The target was the 3'-5' exonuclease domain of Ribonuclease D from Jannaschia sp.

Target sequence: HTITTTDELAAYCARAATQPYVTVDTEFLRERTYFAQLCLVQVAMPGTDDTDAVLIDPLAEGLSLEPLYELFRNVNVVKVFHAARQDLEIFFVEGGLVPTPLFDTQVAAMVCGFGDQVGYETLVRRIAKANLDKSSRFTDWSRRPLSDAQKVYALADVTYLREIYEYLSAEL

Starting minibinder: SNVRLEVYDILVREDGATVSAYIQEPDEPPKYVEVTLRREGREVVVAVTRSEATDDPLLREALRQVAYQIFGVTSFTFRREDGRPVLVFRLRN

Here is the predicted structure of the unmutated complex.
Amino acid sequence: HTITTTDELAAYCARAATQPYVTVDTEFLRERTYFAQLCLVQVAMPGTDDTDAVLIDPLAEGLSLEPLYELFRNVNVVKVFHAARQDLEIFFVEGGLVPTPLFDTQVAAMVCGFGDQVGYETLVRRIAKANLDKSSRFTDWSRRPLSDAQKVYALADVTYLREIYEYLSAEL
Amino acid sequence: SNVRLEVYDILVREDGATVSAYIQEPDEPPKYVEVTLRREGREVVVAVTRSEATDDPLLREALRQVAYQIFGVTSFTFRREDGRPVLVFRLRN
Repeated sequence: HTITTTDELAAYCARAATQPYVTVDTEFLRERTYFAQLCLVQVAMPGTDDTDAVLIDPLAEGLSLEPLYELFRNVNVVKVFHAARQDLEIFFVEGGLVPTPLFDTQVAAMVCGFGDQVGYETLVRRIAKANLDKSSRFTDWSRRPLSDAQKVYALADVTYLREIYEYLSAEL
Repeated sequence: SNVRLEVYDILVREDGATVSAYIQEPDEPPKYVEVTLRREGREVVVAVTRSEATDDPLLREALRQVAYQIFGVTSFTFRREDGRPVLVFRLRN
């Protein structure tokens, strides 16, 4: 499901605010600008329901990301990223804030013995026992409509991250 | 604690990571803190490498919040290295 209205986003974030964590990722375009242009935000809450993982379209007319920013400020919900450096820059530029508390699975994986700077696809293979289809990774994320392949790829960046977080946090 | 820590950069390197954060006491301007994270056997060591904060309780709180935010850890000990607090926690099984 792709969220394109503030009311939809607020409803999703109200549900997410009751969860112990959410997983988050972004897609962006860094073309002729010093700062990346935010093109997509992916969020998943714990669970296996089709409504638990969503795409948020920041390019949609009239959509305010303020409900998402309130979720990012909510200290009772952990925001889980893999290799968050770029995401932190993007959210600071776009919204003047950083997600708090923030858990970075690349850092956690390093201390748990998975290796330095381990890729998401490696953790998906080793922990979630799945293989990612990366064919949409380097596509135009600013296009609309997004292709079905782009949507599947983008959701996979947050759905497997739930199992990865749960495994790594249990080891810490 | 009314102290807020916000992580704004994480740089992963060989056998460790550097976390850049601002720590803010109520009604005070935020202060830059840089923390390293490294594994030593079954322990993870969280140490301040650069900081505008110099107060020992504030440095301890920064370390505690980094350990909590980055790893979800609430069980740890403090020790001292070079006159500064260092936070240490053990990996679970």

Nothing here was measured: the structures and binding outcomes are all computed predictions.

## V to I at position 12

The binder with V to I at position 12 was predicted to bind less avidly than the starting design, which remained the incumbent. On the binder's first strand, V12 lay against the target's Q106 and Q117 and made a backbone hydrogen bond to Q117. Isoleucine kept all of this and also reached target V107, but binder A17 lost its own contact with V107. The extra carbon may have crowded that spot.

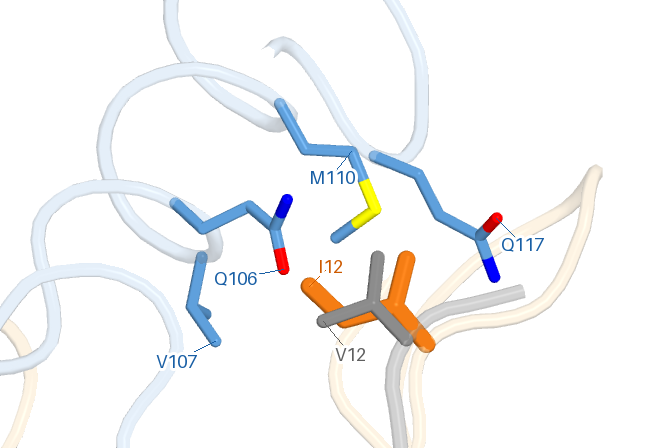
V to I at position 12, with the old side chain in gray, the new one in orange, and target Q106, V107, M110 and Q117 in blue. In every panel, a dashed line is a polar contact in that particular model; only those that persist from model to model count as bonds in the text.

## F to L at position 71

With F to L at position 71, predicted binding was greatly improved, and this variant became the incumbent. From the binder's helix, phenylalanine had touched the target's V107, V111 and L172. Leucine kept those partners and added A108, while neighboring binder I70 gained backbone-to-backbone hydrogen bonds with target L102 and D104. Trading a rigid ring for a smaller hydrophobic group probably let the main chains settle together.

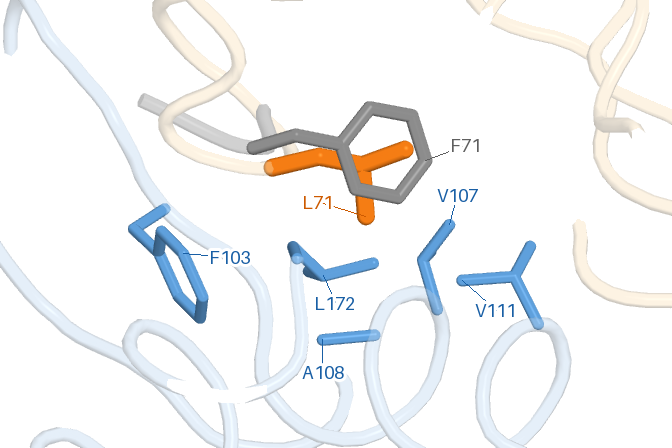
F to L at position 71, with target F103, V107, A108, V111 and L172.

## A to V at position 17

Binding-wise, the variant with A to V at position 17 was predicted to be severely impaired. Alanine, on the second strand, rested against target V107, and valine reached M110 as well. Despite some new contacts elsewhere, binder I70 lost its backbone hydrogen bond with target L102, and binder L71 came away from target V111. A branched side chain here may have wedged the surfaces apart.

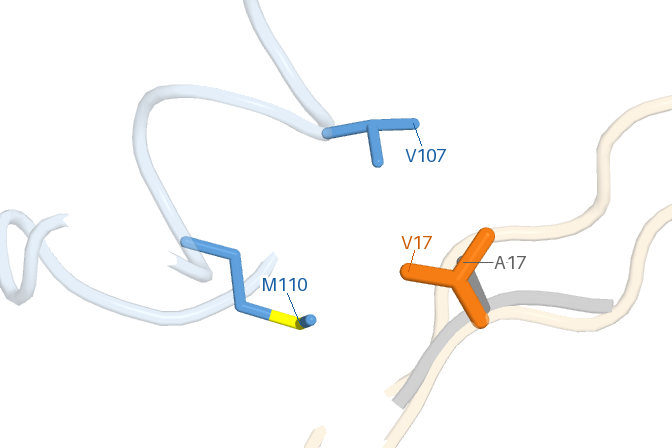
A to V at position 17, with target V107 and M110.

## V to E at position 7

For V to E at position 7, the computed call was that binding went down. This first-strand valine only grazed the target's L88 and V98, whereas glutamate met F92. The pose shifted, with gains and losses that included binder I10 leaving target D104. A charge was probably a poor match for such hydrophobic neighbors.

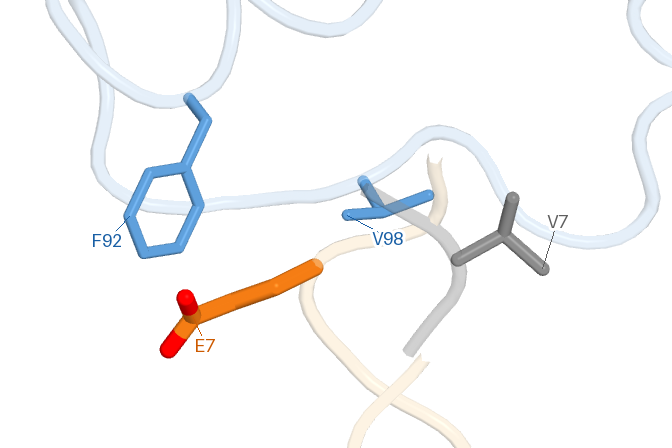
V to E at position 7, with the old binder laid onto the new pose beside target F92 and V98.

## D to Q at position 9

When the binder took on D to Q at position 9, its modelled engagement with the target was badly impaired. The first-strand aspartate had formed a salt bridge with target R85. Neutral glutamine gave up that pairing and merely brushed target L88, suggesting that the negative charge mattered.

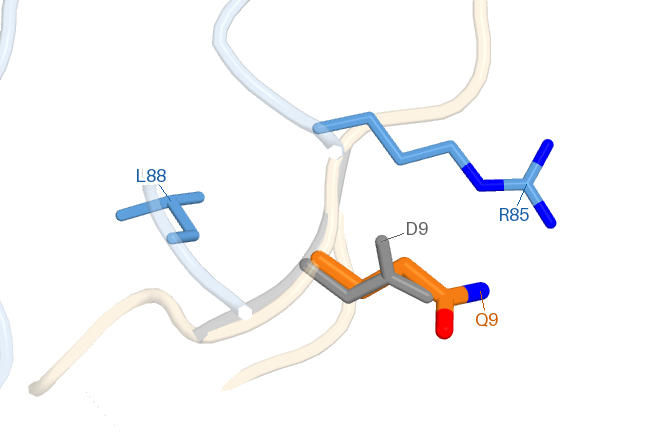
D to Q at position 9, with target R85 and L88.

## R to W at position 39

The binder with R to W at position 39 was expected to bind less avidly than the incumbent. From the third strand, arginine both leaned on target V111 and hydrogen-bonded to its backbone. Tryptophan covered target M110 and V111 but made no such bond, and binder R92 lost its hold on target E171. More hydrophobic contact apparently did not repay the lost hydrogen bonds.

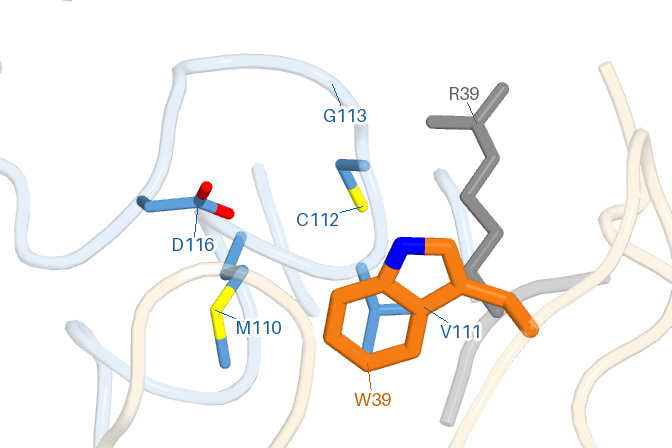
R to W at position 39, with target M110, V111, C112, G113 and D116.

## D to S at position 9

With D to S at position 9, predicted binding was heavily compromised. The salt bridge to target R85 disappeared again, leaving serine in faint contact with target L88. Since a longer and a shorter neutral side chain both fared so poorly, the missing charge was a likelier cause than size.

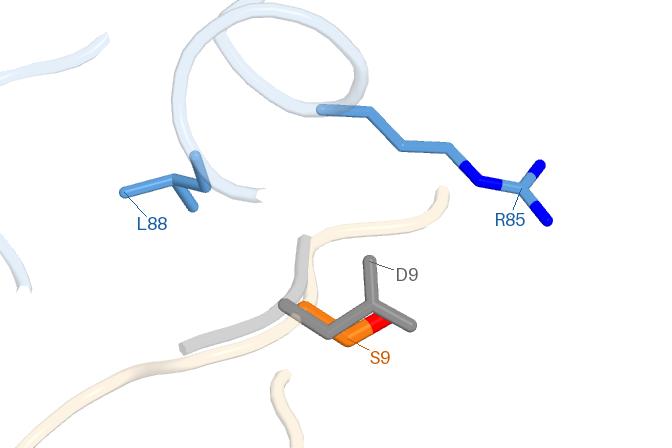
D to S at position 9, with target R85 and L88.

## L to A at position 11

In terms of computed binding, the variant with L to A at position 11 was impaired. Leucine on the first strand had lain against target R85, which alanine could hardly reach. Binder R39, I70 and R92 also lost hydrogen bonds to the target backbone. Arginine has a long nonpolar stem, and leucine's contact with it may have steadied the wider interface.

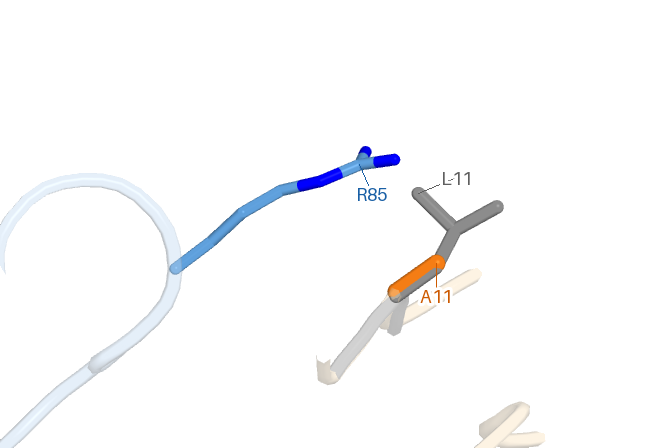
L to A at position 11, with target R85.

## A to M at position 17

The prediction for A to M at position 17 was that binding fell sharply. Alanine had fitted against target V107, but the methionine variant could not be placed reliably on the target, so no new contacts could explain the result. Taken with valine, it suggested that room here was limited.

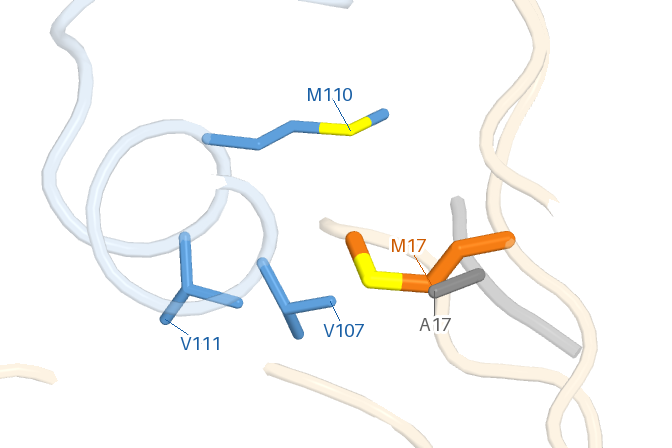
A to M at position 17, with target V107, M110 and V111.

## L to V at position 37

Once the binder took on L to V at position 37, its predicted engagement was enhanced, and V37 joined L71 in the incumbent. This third-strand leucine had skimmed target M110, and valine sat just as lightly near V107, M110 and V111. Binder L71 even lost contact with target V111, so the contacts did not explain the gain.

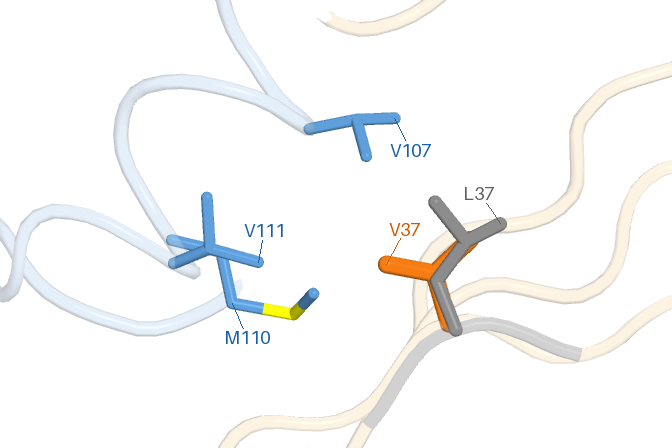
L to V at position 37, with target V107, M110 and V111.

## A to R at position 17

The binder with A to R at position 17 was predicted to bind less avidly than the incumbent. Arginine kept alanine's contact with target V107 and added contact with M110, a hydrogen bond to Q106 and a salt bridge with D116. However, binder L11 parted from target R85, and binder V12 lost its contact with target Q106 and its backbone hydrogen bond to Q117. The new polar bonds may have offset only part of the cost of added bulk.

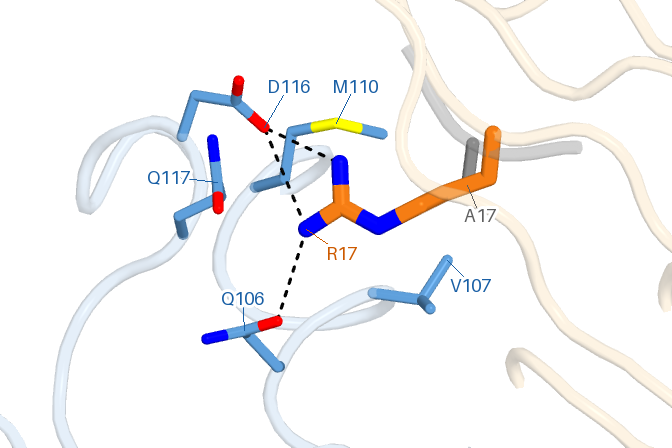
A to R at position 17, with target Q106, V107, M110, D116 and Q117.

## V to N at position 12

With V to N at position 12, modelled binding was essentially untouched, and the incumbent kept its valine. Asparagine retained the contact with target Q106 and the backbone hydrogen bond to Q117. It no longer nestled against Q117, but it gained a hydrogen bond to Q106. Beside these polar glutamines, that seemed an even trade.

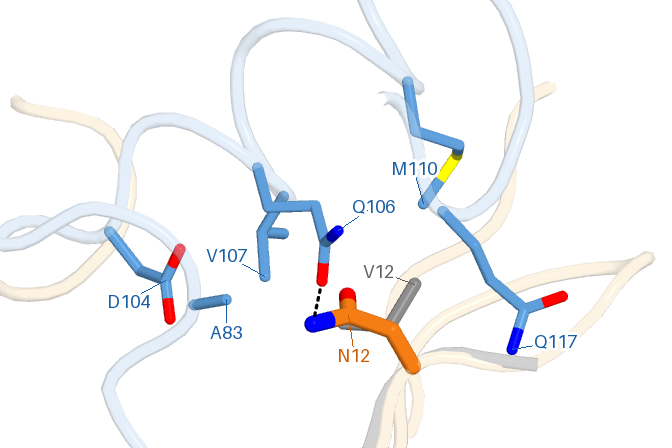
V to N at position 12, with target A83, D104, Q106, V107, M110 and Q117.

## V to Y at position 37

Binding-wise, the variant with V to Y at position 37 was computed to be impaired. Tyrosine pressed on target V107, where valine had made only glancing contact. Other contacts appeared too, but binder R39 no longer lay against target V111. Valine had now outranked both leucine and tyrosine, which pointed to a preference for a compact side chain.

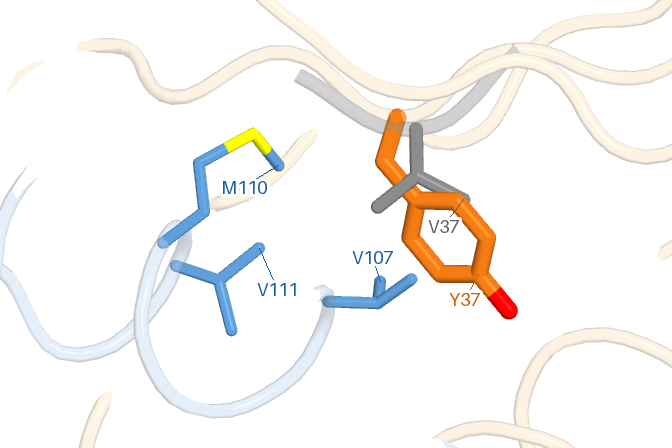
V to Y at position 37, with target V107, M110 and V111.

## Substitutions at positions 15, 16 and 92

For D to G at position 15, G to R at position 16 and R to K at position 92 together, the computed call was that binding went up. All three entered the incumbent.

Binder D15 had sat in a loop near target D116, another negative charge. Glycine removed the binder's charge and made a backbone hydrogen bond to D116, as did neighboring binder E14. On the second strand, G16 had been at the fringe of target M110, and arginine also brought a positive charge loosely toward D116. In another loop, K92 kept arginine's contacts with target E171 and L172, including the backbone pairing with E171, but lost the hydrogen bond to L172. Binder Y8 also gained contact with target F92 and V98.

A better charge match around D116 was a plausible reason for the gain, but no substitution was tried alone, so none could take the credit.

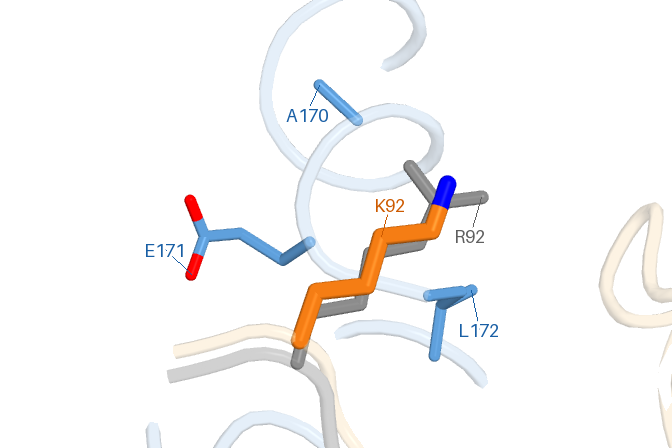
R to K at position 92, with target A170, E171 and L172.

## What the target wants

The best design overall carried L71, V37, G15, R16 and K92. It was predicted to bind far better than the start, with a confidently modelled interface.

Final sequence: SNVRLEVYDILVREGRATVSAYIQEPDEPPKYVEVTVRREGREVVVAVTRSEATDDPLLREALRQVAYQILGVTSFTFRREDGRPVLVFRLKN

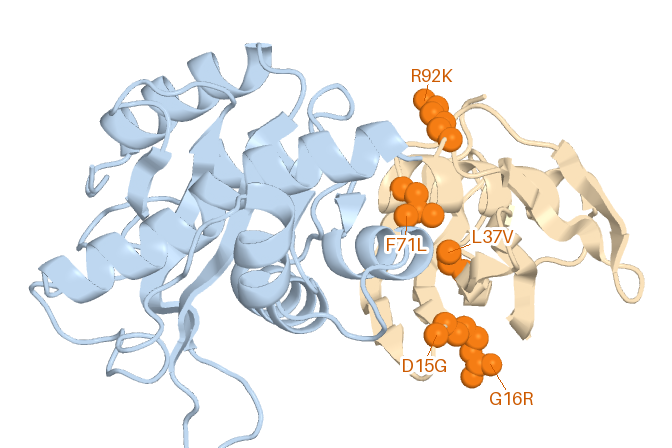
The whole final complex, with the target in pale blue, the binder in pale orange and the side chains that differ from the start as orange spheres.

The predictions favored modestly sized hydrophobic side chains against the target helix bearing V107, A108, M110 and V111: alanine at binder position 17, valine at 37 and leucine at 71. The larger residues tried at each ranked lower, even when they added contacts. At target R85, the predictions favored a negative charge at binder position 9, supported by leucine at 11.

The preferred design also held the target's backbone through hydrogen bonds from the binder's R39 and the main chain of its Q69, I70 and K92. Binder position 12 accepted valine or asparagine, while G15, R16 and K92 were supported only as a set. On these predictions, the things to avoid were bulk at positions 17, 37 and 71, a neutral residue at 9, glutamate at 7, alanine at 11, isoleucine at 12 and tryptophan at 39.